Designing a minibinder against a Micromonosporaceae sensory transduction regulator

Target sequence: MRAEWRTLCAADDMRVRGKRITVSFANERSHDVQVLDEGDSYLLTAVVAEADDLDPGQDAARAAWRRNRHSSLVGFRIDEEGRLIAQAWTPKDGLTPEAFHTLVRTVAREADRYEFWLTGSDDR

Starting binder: MSEKQKEFIKDIVKEFGNDSDFREFIKKIVKFYENPDDTSTLFKLVSDLQALAQSLGINFSEEDLAALLKELAKEFGSPEDFKKFLRDIKNQ

The predicted pose of the binder on its target:
């Protein structure tokens, strides 16, 4: 049986490989979003930065928490591998292709903007 | 609530009690519990609280974070309750 979310990804800016959606942006940028099927819901996760690229200690977590003030849908936090991740969650019930596309794009865009900010300034 | 959860609440109030981002976060938690049927918002708040805990070197389960959100909504249901809580923490 084909996974339901894969049938929702028919968009020019999305390419699906396995459990991953590559979302394409202008200027040849892209960001991957992982989809976890939890039965009644989907959990969407994008990696913003690997542990090696983050401020040491608790500073990265505090920055993520402050960044969260600027998003209504996406939560930034540190995962068990020490990576900065962006996550969003949606129930499957009532989920339209448009709502799924919007959420995937939001996760991808917000993760990419944060990654760009972190890597685009070595002084910051 | 567990002792670990109680200590966490004390620590975030001590560290963030005068922080405007923390006040805005509390407002969103309180507003959520006025109409707590939006599970996507609950997940966002849980993720948000985990980042706050991590800024203090702590990780909680999702279940513990959900319980902590509910407790924060109870403790800070009004500006007066929040100011009282801050005073009580400072006096310990």
């Amino acid at each position: 049986m084909r996974a339901e979310w894969r049938t929702l990804c028919a968009a020019d800016d999305m390419r699906v490989r396995g459990k991953r959606i590559t979302v394409s942006f202008a200027n040849e940028r892209s960001h991957d979003v992982q989809v976890l099927d939890e039965g009644d819901s989907y959990l969407l996760t994008a990696v913003v930065a690997e542990a090696d690229d983050l401020d040491p200690g608790q500073d990265a977590a505090r920055a993520a928490w402050r960044r969260n003030r600027h998003s209504s849908l996406v939560g930034f936090r540190i995962d068990e591998e020490g990576r900065l991740i962006a996550q969003a969650w949606t129930p499957k019930d009532g989920l339209t292709p448009e709502a799924f596309h919007t959420l995937v794009r939001t996760v991808a865009r917000e993760a990419d903007r944060y990654e760009f900010w972190l890597t685009g300034s070595d002084d910051r | 609530m567990s002792e670990k959860q109680k200590e966490f609440i004390k620590d975030i109030v001590k560290e963030f009690g005068n922080d405007s981002d923390f006040r805005e976060f509390i407002k969103k938690i309180v507003k959520f519990y006025e109409n707590p049927d939006d599970t996507s918002t609950l997940f966002k708040l849980v993720s948000d609280l985990q980042a706050l805990a991590q800024s203090l070197g702590i990780n909680f389960s999702e279940e513990d974070l959900a319980a902590l959100l509910k407790e924060l909504a109870k403790e800070f249901g009004s500006p007066e309750d929040f100011k009282k809580f801050l005073r009580d923490i400072k006096n310990q």

All structures and binding outcomes here are computer predictions, not measurements.

1. Q: Is K28E/F43H predicted to make the starting binder less effective at binding? A: No, more effective. In binder helix 2, K28 only grazes the target's like-charged R69, whereas E28 forms a salt bridge with it. In helix 3, H43 keeps the phenylalanine's contact with target W89 but gives up target L43 and A88. The charge reversal is a plausible source of the gain, though neither mutation is tested alone. This variant becomes the baseline.

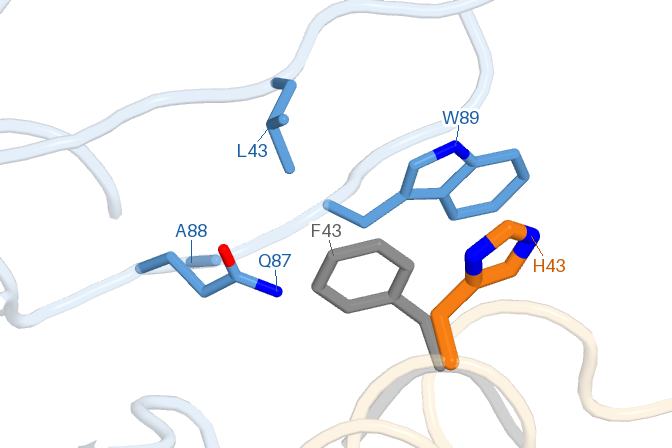
F43H beside target L43, Q87, A88 and W89, with the old side chain gray, the new one orange and target residues blue. Throughout, dashed lines are the polar contacts of just the one model drawn; the text counts only contacts that most of the models share.

2. Q: Is predicted binding preserved, improved or reduced following E15K/L56Y? A: Reduced. E15, in binder helix 1, forms a salt bridge with target R62, while K15 shares the arginine's charge and makes no lasting contact. Y56, like the leucine, only skims target Q58 and R62. The lost charge pair is the likelier cause, and the baseline stays.

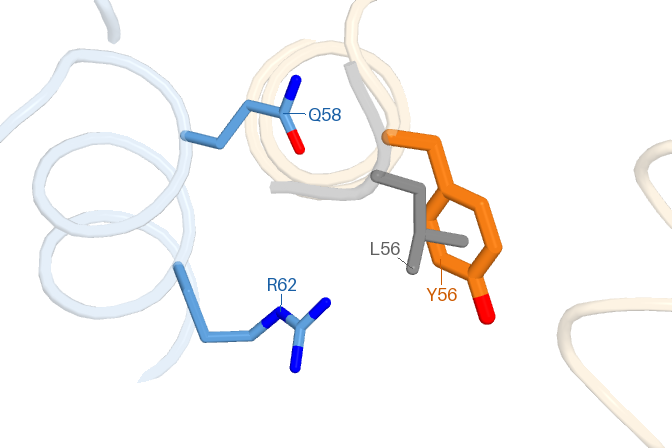
L56Y near target Q58 and R62.

3. Q: How does E28N/S55T alter modelled recognition of the target? A: Recognition worsens sharply, and the binder cannot be placed reliably. N28 lacks the charge that pairs with target R69, and T55 adds a methyl group where helix 3 lies against target A61 and R62. Either could be responsible, and neither is kept.

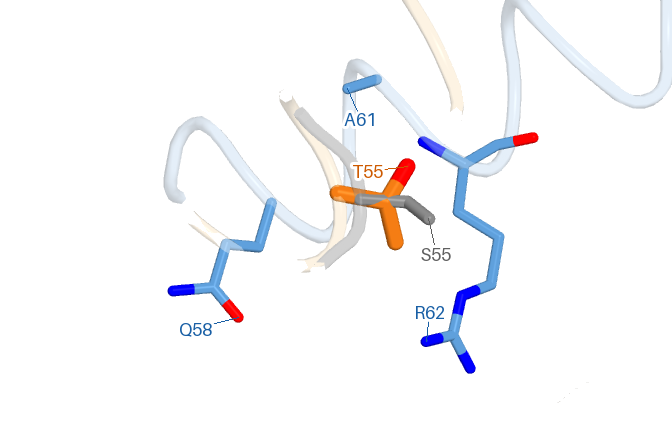
S55T, overlaid on the earlier design's pose, with target Q58, A61 and R62.

4. Q: Does F25Q/E28A render the binder less effective in the prediction? A: Yes, far less effective, with no dependable bound structure. The baseline's F25 rests against target W65 and R69, and E28 pairs with R69. This rejected variant takes both the ring and the charge from helix 2, so their effects cannot be separated.

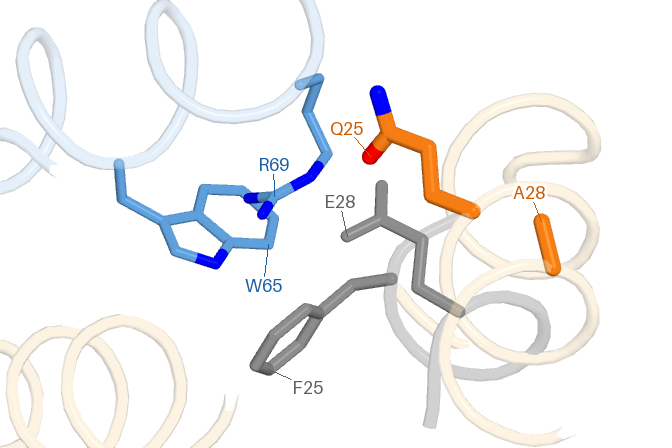
F25Q/E28A, overlaid on the earlier design's pose, with target W65 and R69.

5. Q: Is computed binding preserved, improved or reduced following F25H? A: Greatly reduced. H25 leaves target W65 and only brushes R69, and the binder's E28 loses its salt bridge to R69 too. A smaller, more polar ring seems a poor substitute for phenylalanine against tryptophan and arginine. The baseline keeps F25.

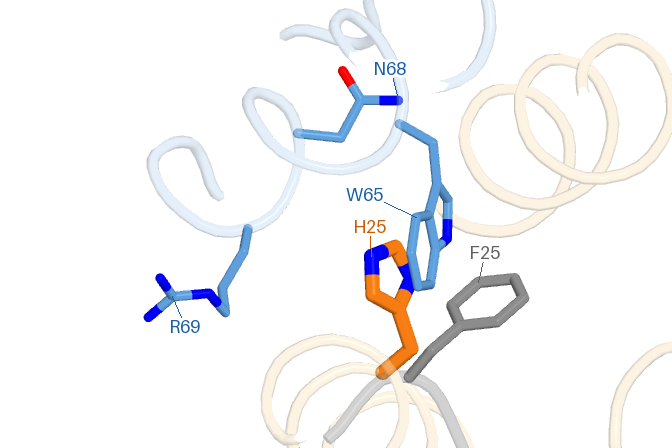
F25H with target W65, N68 and R69.

6. Q: How does L52I alter predicted recognition? A: Recognition worsens greatly. Both side chains touch target W65 from helix 3, but the binder's S40 and A51 lose their close fit against target W89 and R77, respectively. Isoleucine branches nearer the backbone and may shift how the helix sits. L52 stays.

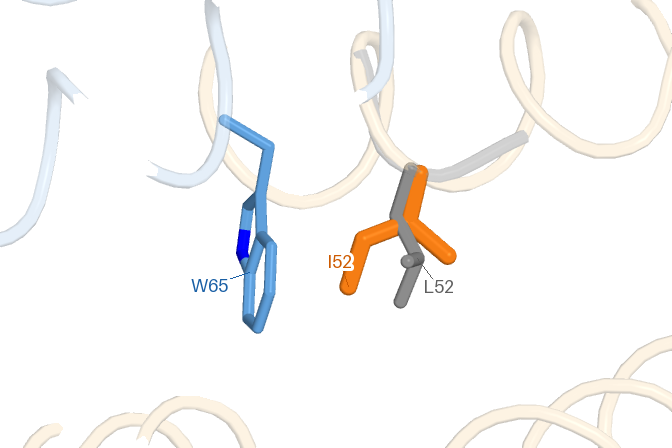
L52I beside target W65.

7. Q: Is S40W/H43W expected to make the binder less effective? A: No, about equally effective. W40 retains the serine's hydrogen bond to the backbone of target W89 and also reaches target L73. W43 extends beyond W89 to target L43, Q87 and A88. This strand surface appears to accept large rings without rewarding them, so the baseline is unchanged.

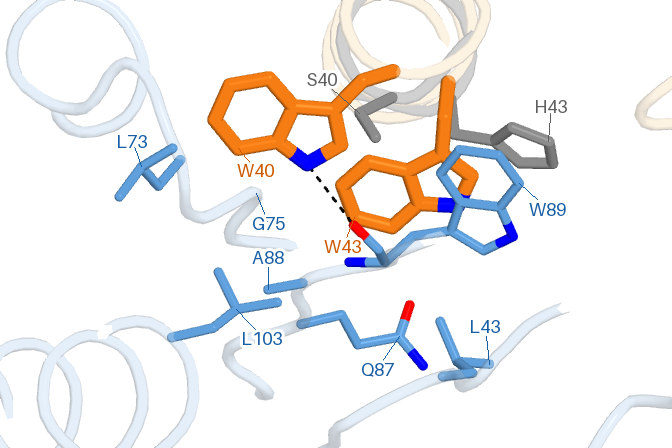
S40W/H43W with target residues including L43, L73, Q87, A88 and W89.

8. Q: Is predicted binding preserved, improved or reduced following D21V/L52V? A: Severely reduced, leaving the bound arrangement uncertain. Valine cannot make the salt bridge between the binder's D21 and target R66. V52 shortens a side chain that meets target W65 and, like I52, branches near the backbone. Both may hurt, and neither is carried forward.

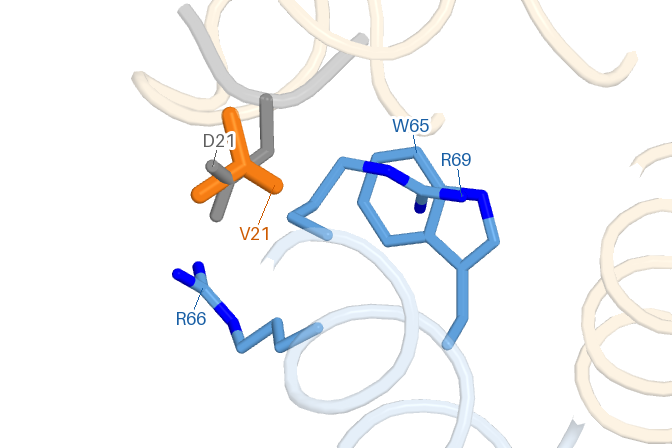
D21V with target W65, R66 and R69.

9. Q: How does A51I alter modelled recognition? A: Recognition is essentially unchanged. I51, in helix 3, keeps the alanine's contacts with target W65 and R77 and adds A61, while the binder's Q54 no longer nestles against target I78. The gain and loss may cancel. The baseline retains A51.

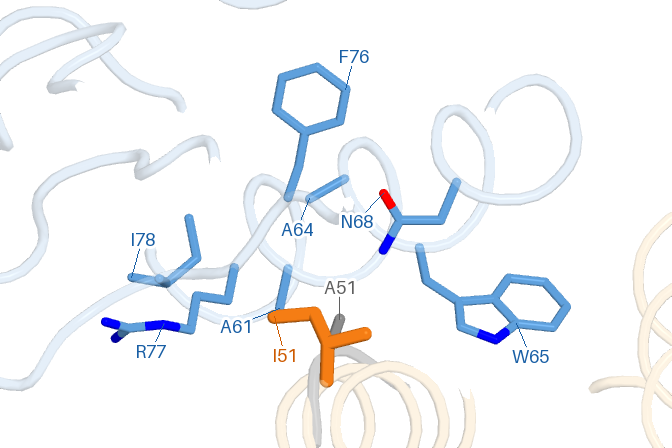
A51I among target residues including A61, W65, R77 and I78.

10. Q: Does F22L render the binder less effective in the prediction? A: No, more effective. Leucine contacts target W65 from helix 2, as phenylalanine does. Elsewhere, the binder's K44 regains contact with target L73, and its S47 hydrogen-bonds to target Q87. The smaller side chain may let the helices settle better, but those contacts also appear with F25H and cannot alone explain the gain. F22L joins K28E/F43H in the baseline.

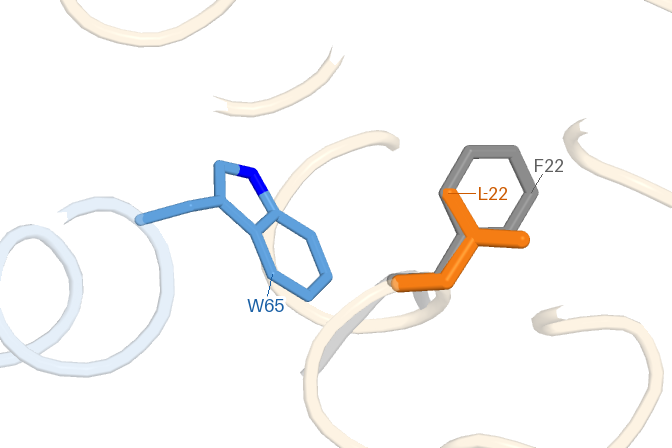
F22L beside target W65.

11. Q: With L22 in place, is predicted binding preserved, improved or reduced following F25H? A: Greatly reduced again, this time without a trustworthy placement of the binder. The phenylalanine's broad nonpolar face against target W65 and R69 appears just as necessary in this baseline, so it stays.

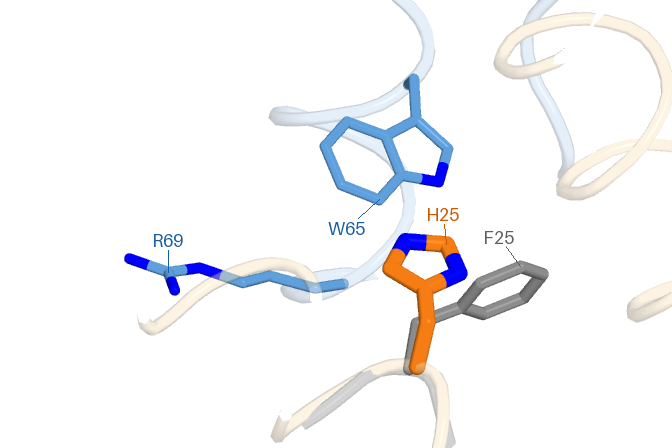
F25H with target W65 and R69.

12. Q: How does T39E alter computed recognition? A: Recognition worsens markedly. E39, in helix 3, still touches target W89, but farther away the binder's D19 loses its salt bridge to target R66, and its F25 parts from target W65. A charge may sit poorly beside the tryptophan and shift the binder, though the local contact does not show why. T39 stays.

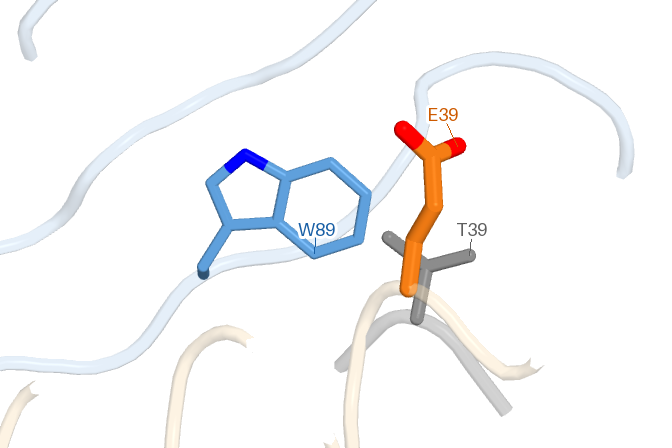
T39E beside target W89.

13. Q: Is F25H/S47T predicted to make the binder less effective? A: Yes, less effective. H25 touches and hydrogen-bonds to target W65 but leaves R69, which also loses its salt bridges to the binder's E28 and D48. T47 keeps the serine's hydrogen bond to target Q87 and adds contact with target G75 and R77. The drop is milder than with F25H alone, suggesting that T47 partly compensates, but the baseline stands.

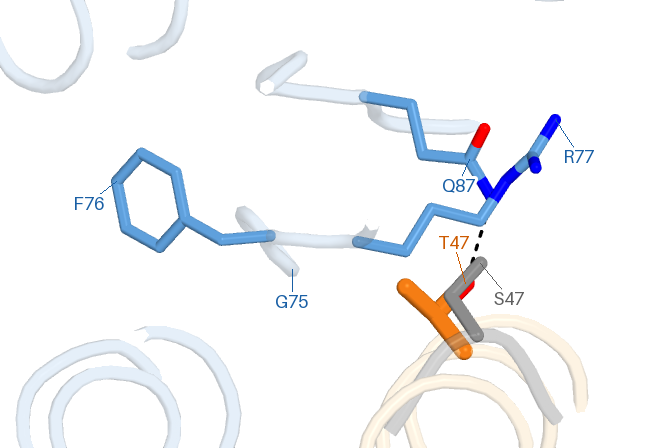
S47T with target G75, F76, R77 and Q87.

14. Q: Is modelled binding preserved, improved or reduced following T39E/S47T? A: Reduced, though less than with T39E alone. E39 remains against target W89, and the bridge from the binder's D19 to target R66 is again missing. T47 reaches target G75 and R77, so its extra methyl group may be cushioning the loss. The pair is not adopted.

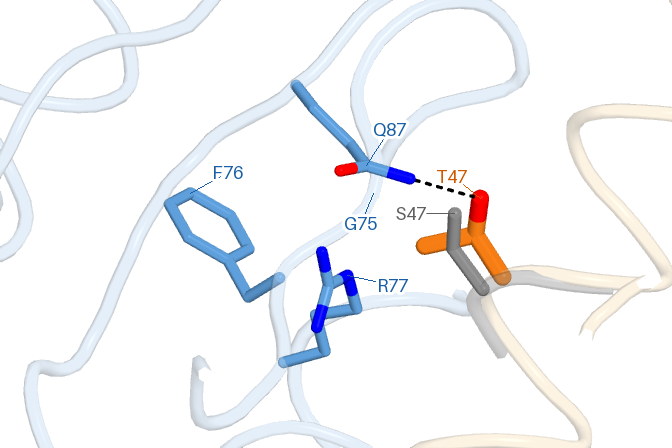
S47T beside target G75, F76, R77 and Q87.

15. Q: How does L56K alter predicted recognition? A: Recognition worsens. L56, in helix 3, lies at the fringe of target Q58 and R62, and K56 keeps only a faint touch on Q58. Repulsion from R62 or poorer packing within the binder could be responsible, but such slight contacts do not settle it. L56 stays.

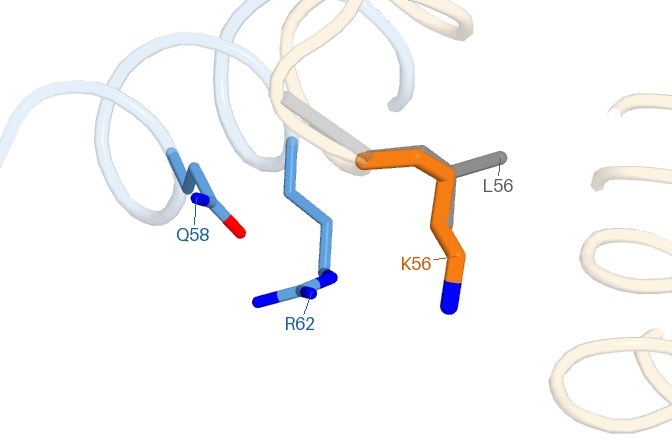
L56K near target Q58 and R62.

16. Q: Is K74A expected to render the binder less effective? A: No, about equally effective. Position 74 is in binder helix 4, and neither side chain has a persistent contact with the target, which fits the neutral result. The baseline is unchanged.

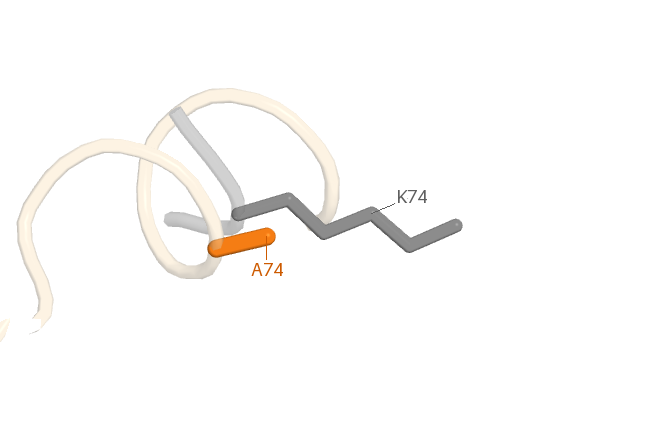
K74A, with no target residue close enough to draw.

17. Q: Is predicted binding preserved, improved or reduced following E24L/S47T? A: Preserved. Position 24, in helix 2, only grazes target R69 as either residue. T47 again adds target G75 and R77, and the binder's Q50 gains a hydrogen bond to R77. These additions bring no clear net benefit in this pairing, so the baseline stays.

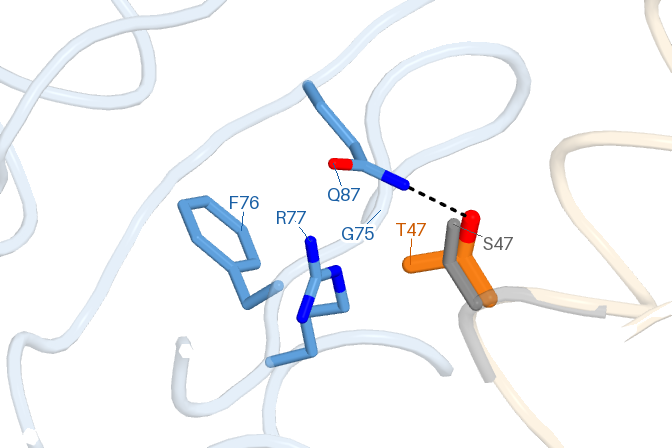
S47T and target residues G75, F76, R77 and Q87.

18. Q: How does T39E/S55A alter computed recognition? A: Recognition worsens. E39 still meets target W89, and A55 lies against target A61 and R62 as the serine does, so the contacts do not explain the drop. T39E is the likely cause, since it does more harm alone, and A55 may soften its effect. Neither is kept.

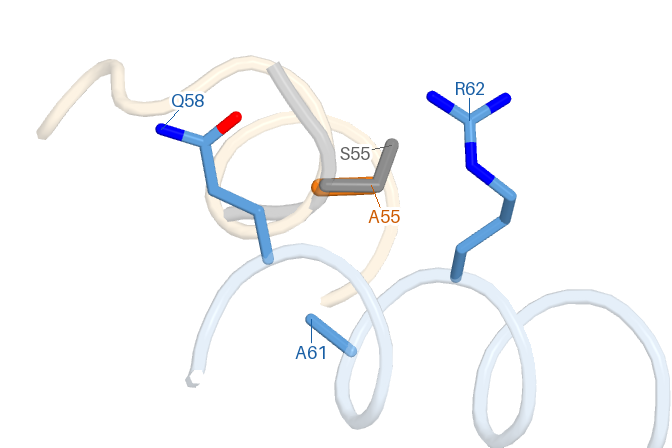
S55A with target Q58, A61 and R62.

19. Q: Is F25Q predicted to make the binder less effective? A: Yes, far less effective, and no convincing complex emerges. Even with the binder's E28 retained, a flexible polar amide apparently cannot replace the ring that covers target W65 and R69. F25 stays.

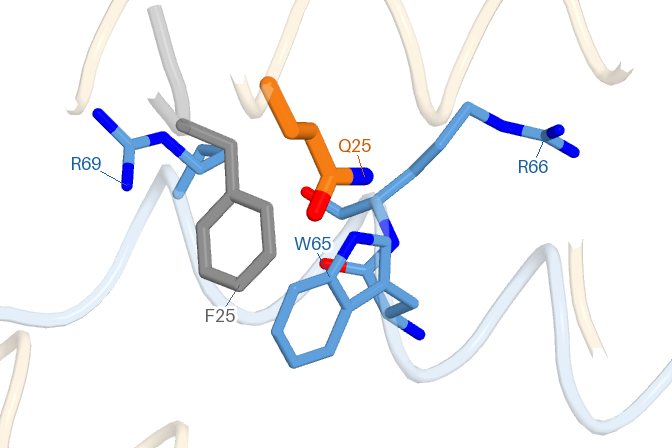
F25Q with target W65, R66 and R69.

The best design is the variant from question 10, carrying F22L/K28E/F43H. It has a confidently modelled interface and is predicted to bind better than the starting binder.

Final binder: MSEKQKEFIKDIVKEFGNDSDLREFIKEIVKFYENPDDTSTLHKLVSDLQALAQSLGINFSEEDLAALLKELAKEFGSPEDFKKFLRDIKNQ

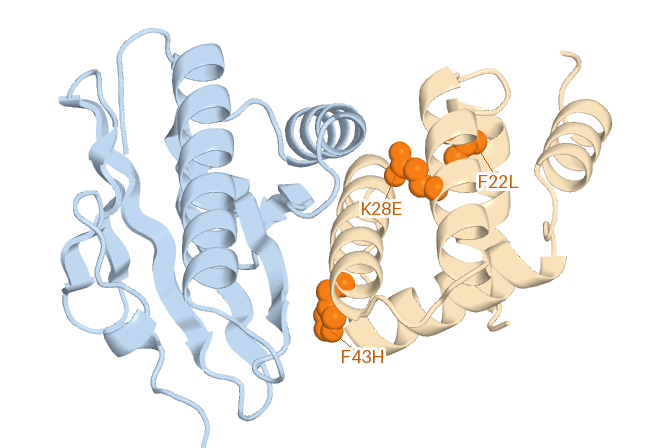
The final complex, with the target pale blue, the binder pale orange and the side chains that differ from the start shown as orange spheres.

The predictions favor a nonpolar cluster around target W65, supplied by the binder's F16, L22, F25, A51 and L52. Shape matters here: position 25 needs phenylalanine over histidine or glutamine, 52 needs leucine over isoleucine, and 22 does better with leucine than phenylalanine.

Around that cluster, the models favor acidic binder residues facing the target's arginines: D19 and D21 for R66, E28 and D48 for R69, and probably E15 near R62. Every variant that removes the charge at 15, 21 or 28 fares worse, although each also carries another mutation.

Binder helix 3 supplies polar anchors, with hydrogen bonds from S40 and H43 to target W89, K44 to the backbone of target N68 and S71, S47 to target Q87, and Q54 to the backbone of target I78. Extra bulk at 40, 43, 47 and 51 is tolerated without a clear predicted gain over the baseline. The predictions argue against glutamate at 39, lysine at 56 and polar replacements at 25.